# Designing a minibinder for a DUF1748 protein

The target is a DUF1748-domain-containing protein from Ascomycota.

Target sequence: MSFGKIVHISFDLILVSSVLAGIRRSTGLTIKTNMFDKDTEMFIDKYLSLGNWVMDQSIAFMTTSKYFERRRI

Starting binder sequence: HIIAEIEETQEGVEESLEEAEAIADSPASKGTVANLKSIAKRHRSYVEEAKEEGEGPSNMFELKLLLFNGMMLYPAIEALKAAVKLNNN

Predicted structure:
Amino acid sequence: MSFGKIVHISFDLILVSSVLAGIRRSTGLTIKTNMFDKDTEMFIDKYLSLGNWVMDQSIAFMTTSKYFERRRI
Amino acid sequence: HIIAEIEETQEGVEESLEEAEAIADSPASKGTVANLKSIAKRHRSYVEEAKEEGEGPSNMFELKLLLFNGMMLYPAIEALKAAVKLNNN
Repeated sequence: MSFGKIVHISFDLILVSSVLAGIRRSTGLTIKTNMFDKDTEMFIDKYLSLGNWVMDQSIAFMTTSKYFERRRI
Repeated sequence: HIIAEIEETQEGVEESLEEAEAIADSPASKGTVANLKSIAKRHRSYVEEAKEEGEGPSNMFELKLLLFNGMMLYPAIEALKAAVKLNNN
């Protein structure tokens, strides 16, 4: 088992979760979790919460940084 | 069986990405497609490595992570395609 491979896969999972969070914020579309058992549904919900958390942390950081500005939508 | 599931998921991801790339018409959607495409290419490489190594106790966790990533990547692409179609309508 390669440690580097696991790190890359984990980073990719975070990126995918962040993409899903962005789509949810812009359109309201998200994964239907009712097709899975309760344990799987709860895990997927936590995974999606990770993407939302990443987005919130990124926004908070950018809001306080002098390198970013708010623009019209 | 897990490797066969991973390959099937990867094939679906690649097919869905081709459609998403064809319909993406804004800088934001094209950028998102490019990011997902980069992830899918890396994952294809990992799938090919898994096929060579085969299923075993030493790599079962890695295979489960790879499968889960593909299972989330596919609906992310489908959601992106739906978002693009909403903007076009």

All structures and binding outcomes here are computed predictions, not laboratory measurements.

## The surface around target D12 and L13

The first candidate carries E8A and N69H. Binder E8, in helix 1, has no lasting target contact, while N69, in helix 3, rests against target L13. Is this variant predicted to be the better binder?

Prediction: No, it is comparable, so the starting design remains the template for further mutations. A8 makes no steady contact either. H69 reaches target I9, D12 and L13, but binder H43 loses its hydrogen bond to target D12, so gains and losses may cancel.

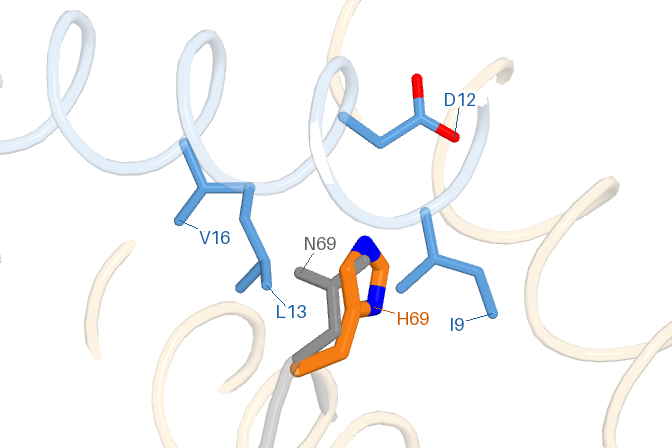
N69H beside target I9, D12, L13 and V16, with the old side chain gray, the new one orange and target residues blue. Dashes in these pictures mark polar contacts in a single prediction; some don't hold up in repeat predictions, and the text doesn't count them.

Binder E49, in helix 2, forms a salt bridge with target K5, while N69 and P75, in helix 3, touch target L13 and I31 respectively. Do E49Q, N69L and P75M strengthen or weaken the complex?

Prediction: They strengthen it, and this candidate becomes the template. Q49 hydrogen-bonds to target K5, L69 spans target I9, D12 and L13, and M75 stays against target I31. Greater nonpolar coverage may help, though no single mutation can be credited.

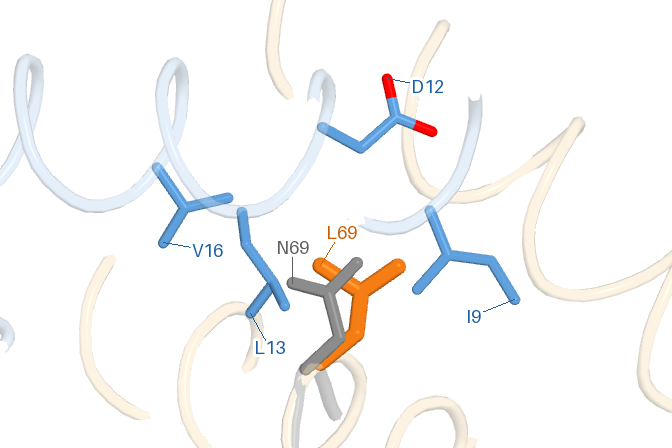
N69L with target I9, D12, L13 and V16.

Binder N35, in helix 2, grazes target V19, and L69 lies against target I9, D12 and L13. Are N35L and L69H likely to make the binder stickier?

Prediction: Yes, likely stickier, and both enter the template. L35 brushes target L15 and V19, while H69 keeps the same neighbors. Leucine may suit that greasy patch, or histidine may be a better partner for charged target D12.

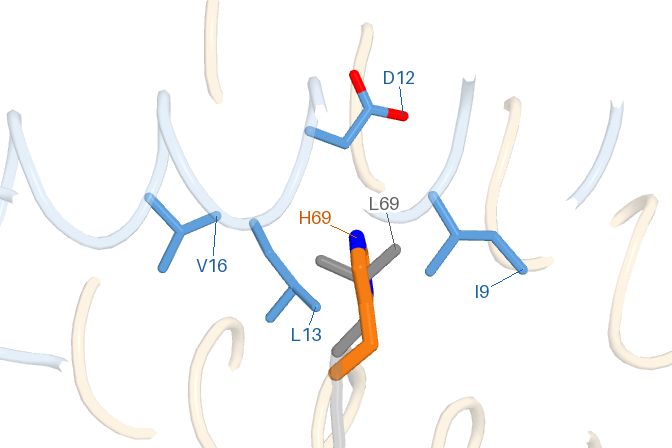
L69H with target I9, D12, L13 and V16.

Binder H69 meets target I9, D12 and L13, and M72, one turn along, meets target I31 and Y47. Is a variant with H69F and M72V predicted to bind better?

Prediction: No, far worse. F69 loses target I9, V72 retains only target Y47, and binder F68 slips away from that tyrosine. Valine may be too short, and the phenyl ring may fit poorly.

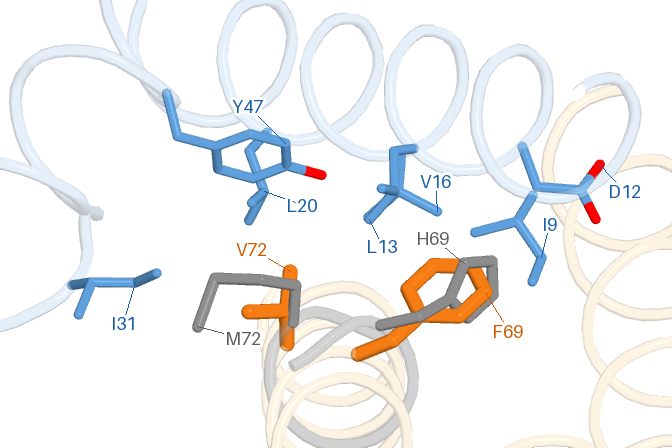
H69F and M72V among target I9, D12, L13, I31 and Y47.

## Along the target helix from K5 to V19

Binder L36, in helix 2, only skims target V19, as L66, in helix 3, does target I9. Do L36Y and L66Y strengthen or weaken the complex?

Prediction: They weaken it. Y36 settles against target V19, and Y66 contacts target I9 and hydrogen-bonds to target K5. However, binder I39 loses target L15 and V16, suggesting that the bulky rings gain their contacts at the expense of existing packing.

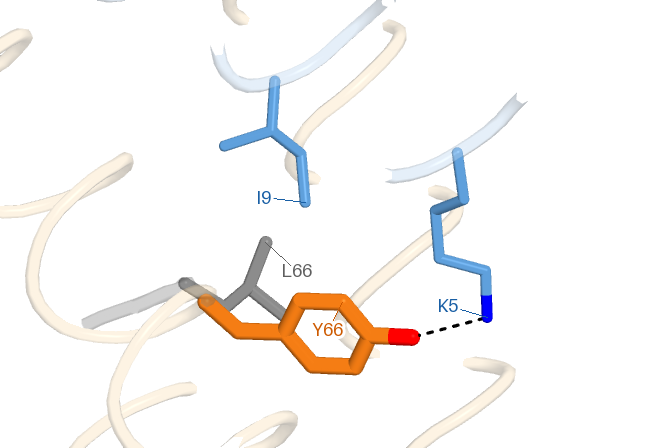
L66Y beside target K5 and I9.

Binder Y46, in helix 2, lies against target K5 and I9, while A82, in helix 3, just reaches target L29. Are Y46M and A82V likely to make the binder stickier?

Prediction: No, likely less sticky. M46 touches target H8 and I9, and V82 sits more fully against target L29. A flexible methionine may be a poor substitute for the broad aromatic ring, although the valine could also contribute.

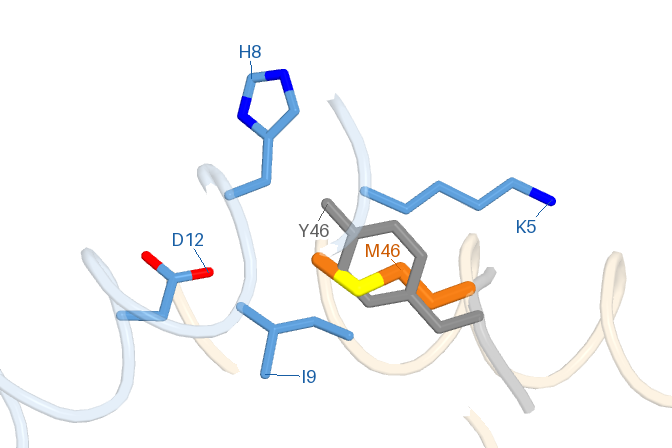
Y46M with target K5, H8, I9 and D12.

In helix 3, binder E62 touches target M1 and forms a salt bridge with target K5, while binder F68 nestles among target L13, F43 and Y47. Is the variant with E62M and F68I predicted to be the better binder?

Prediction: No, it is worse. M62 contacts target K5, I6 and I9 but cannot form the salt bridge, and I68 reaches only target F43. Losing either the charge pairing or the ring's reach could explain this.

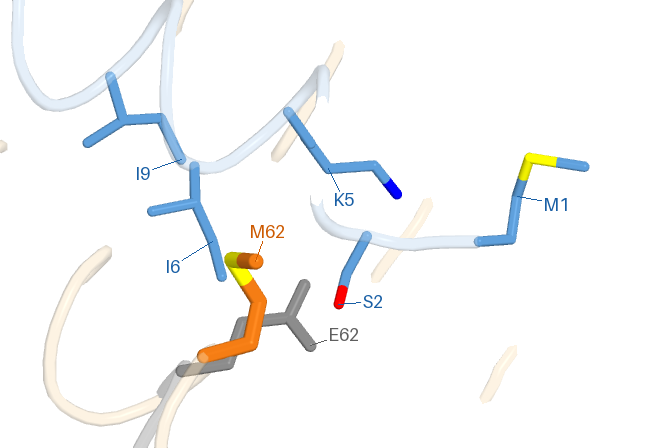
E62M with target M1, S2, K5, I6 and I9.

## Target I9, L13 and the neighboring nonpolar surface

Binder L36 grazes target V19, H69 meets target I9, D12 and L13, and M75 rests on target I31. Do L36M, H69I and M75V strengthen or weaken the complex?

Prediction: They weaken it greatly. M36 makes fuller contact with target V19 and V75 keeps target I31, while I69 holds target I9 and L13 but loses D12. Isoleucine and valine branch near the backbone, which may suit this part of helix 3 poorly.

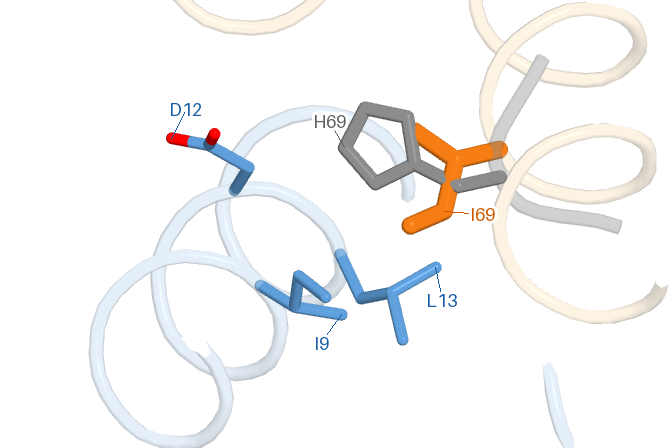
H69I beside target I9, D12 and L13.

Binder A4, in helix 1, has no lasting target contact, and H69 sits against target I9, D12 and L13. Are A4P and H69E likely to make the binder stickier?

Prediction: Yes, likely much stickier, and this candidate becomes the template. P4 makes no steady contact, while E69 lies along target I9 and L13. Binder F61 and L65 gain target I6, and binder M72 gains target L13, so the helix may seat better. Glutamate also brings a like charge close to target D12, normally a penalty, so the contacts do not fully explain the gain.

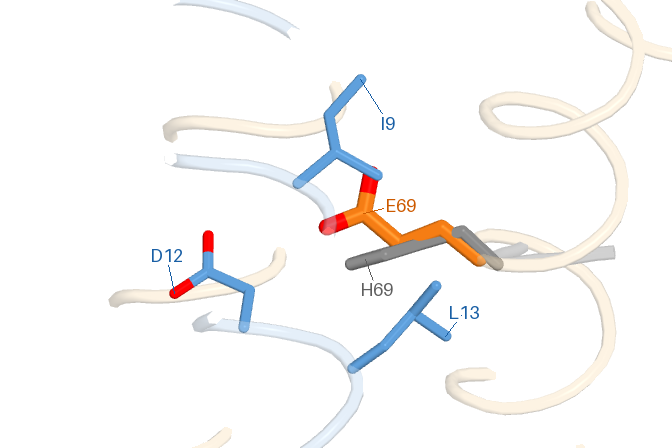
H69E beside target I9, D12 and L13.

Binder E69 now touches target I9 and L13, and M72 spans target L13, I31 and Y47. Is a variant with E69A and M72A predicted to bind better?

Prediction: No, far worse. A69 keeps only target L13, A72 keeps only target Y47, and binder I39 loses target V16. Trimming both side chains to methyl groups probably leaves the middle of the interface underfilled.

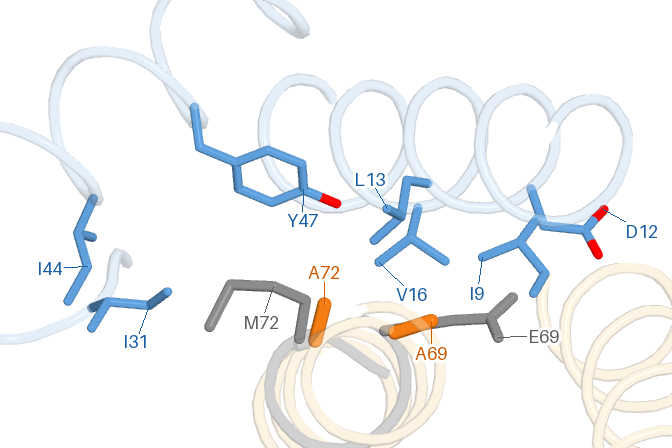
E69A and M72A among target I9, D12, L13, I31 and Y47.

Binder Q49 hydrogen-bonds to target K5, E69 lies along target I9 and L13, and L80, in helix 3, brushes target I23. Do Q49M, E69D and L80M strengthen or weaken the complex?

Prediction: They weaken it. M49 gives up the hydrogen bond, D69 still touches target I9 and L13, and M80 remains marginal. Binder T32 also loses target V19. The missing hydrogen bond or aspartate's shorter reach may be responsible.

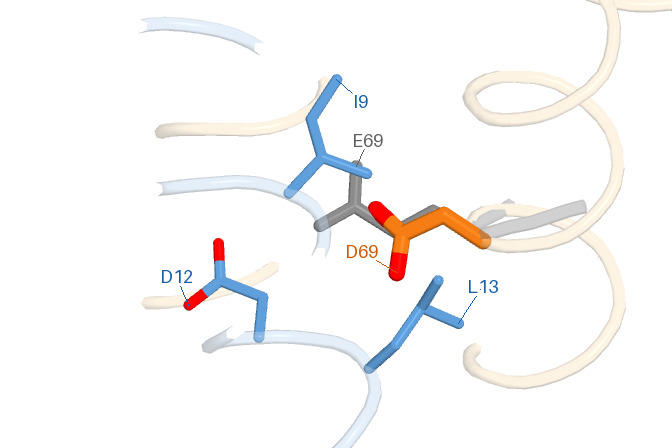
E69D beside target I9, D12 and L13.

Binder I39, in helix 2, fits against target D12, L15 and V16, and M72 against target L13, I31 and Y47. Are I39F and M72Y likely to make the binder stickier?

Prediction: No, likely far less sticky. The binder cannot be placed reliably on the target, so the new contacts are unknown. One or both rings may be too bulky for these sites.

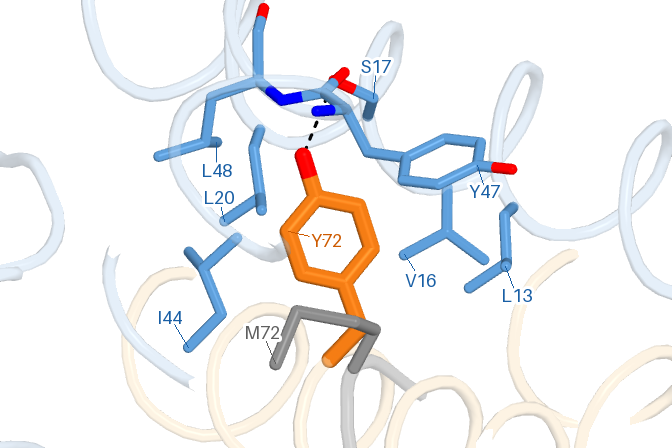
M72Y with target L13, V16, L20, I44 and Y47.

## The target's first helix and its flanks

Binder L65, in helix 3, covers target I6, I9 and L13. In helix 2, binder L35 skims target L15 and V19, and E53 skims target K5. Is the variant with L35K, E53D and L65G predicted to be the better binder?

Prediction: No, far worse. K35 has no lasting contact, D53 stays marginal, and G65 scarcely reaches target I9. Binder F61 loses target I6, and binder M72 loses target L13. Glycine plausibly leaves a cavity and loosens the helix, though its effect is not isolated.

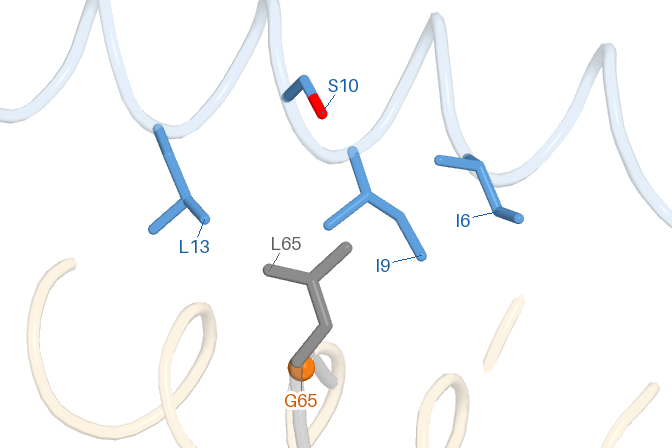
L65G with target I6, I9, S10 and L13.

Binder T32, in helix 2, rests on target V19, and E69 on target I9 and L13. Do T32I and E69A strengthen or weaken the complex?

Prediction: They weaken it. I32 only grazes target V19, and A69 retains just target L13. Binder I39 loses target V16, as in the other E69A candidate, hinting that a small residue at 69 disturbs packing beyond its own site.

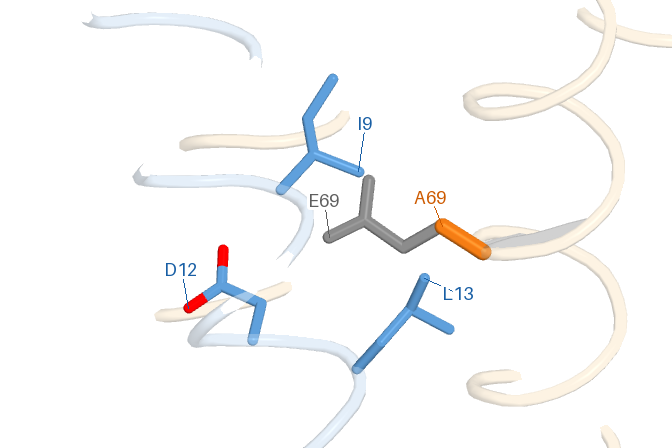
E69A beside target I9, D12 and L13.

Binder Q49 hydrogen-bonds to target K5, and E69 touches target I9 and L13 near the acidic target D12. Are Q49E and E69L likely to make the binder stickier?

Prediction: No, likely less sticky. E49 restores a salt bridge with target K5, and L69 meets target I9, D12 and L13 without charge repulsion. Yet binder L65 loses target I6 and binder M72 loses target L13, packing that may matter more than the improved charge pairing.

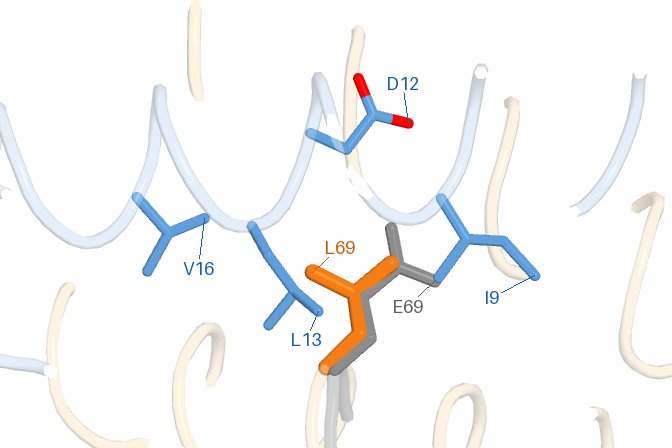
E69L with target I9, D12, L13 and V16.

Binder Y46 covers target K5, H8 and I9, while E69 contacts target I9 and L13. Is a variant with Y46E and E69L predicted to bind better?

Prediction: No, it is worse. E46 hardly reaches target K5, although binder E53 gains a salt bridge to it. L69 again meets target I9, D12 and L13, with the same losses at binder L65 and M72. New polar contacts apparently fail to make up for the lost packing.

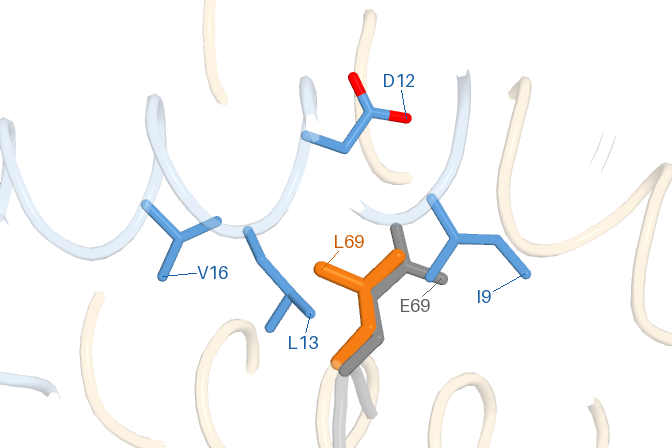
E69L shown against target I9, D12, L13 and V16.

## The whole interface

The best design is the template produced by A4P and H69E, predicted to bind far better than the start, with a confidently modelled interface. Relative to the starting binder, it carries A4P, N35L, E49Q, N69E and P75M.

Final binder sequence: HIIPEIEETQEGVEESLEEAEAIADSPASKGTVALLKSIAKRHRSYVEQAKEEGEGPSNMFELKLLLFEGMMLYMAIEALKAAVKLNNN

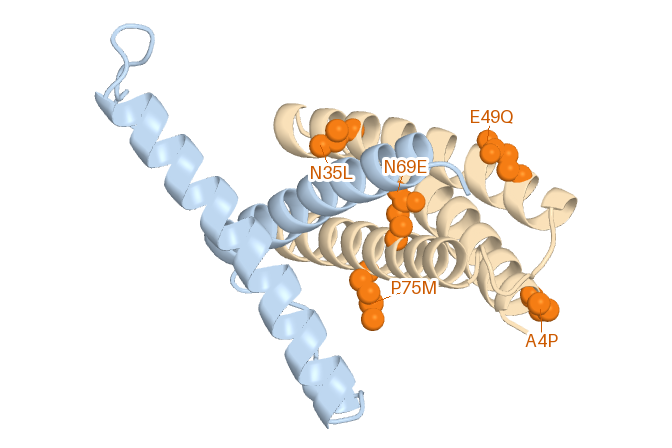
The final complex, with the target pale blue, the binder pale orange and side chains that differ from the start as orange spheres.

What does this target want from a binder?

The predictions favor a well-filled nonpolar face on helix 3. Binder F61 and L65 cover target I6, aromatic F68 reaches target L13, F43 and Y47, and flexible M72 and M75 meet target I31. Small binder A76 and A79 sit against target L20 and I23.

On helix 2, they favor binder I39 against target L15 and V16, and aromatic Y46 across target K5, H8 and I9. Polar partners complete the interface: binder R42 pairs with target D12, while binder Q49 and helix 3's E62 engage target K5. At binder position 69, the favored design has glutamate, perhaps because it combines reach with a polar tip.

The predictions disfavor candidates that shrink binder L65 or M72, remove the rings of Y46 or F68, replace E69, or add bulky rings at 36 and 66 or at 39 and 72. Because every candidate combines mutations, these preferences at individual positions remain inferences.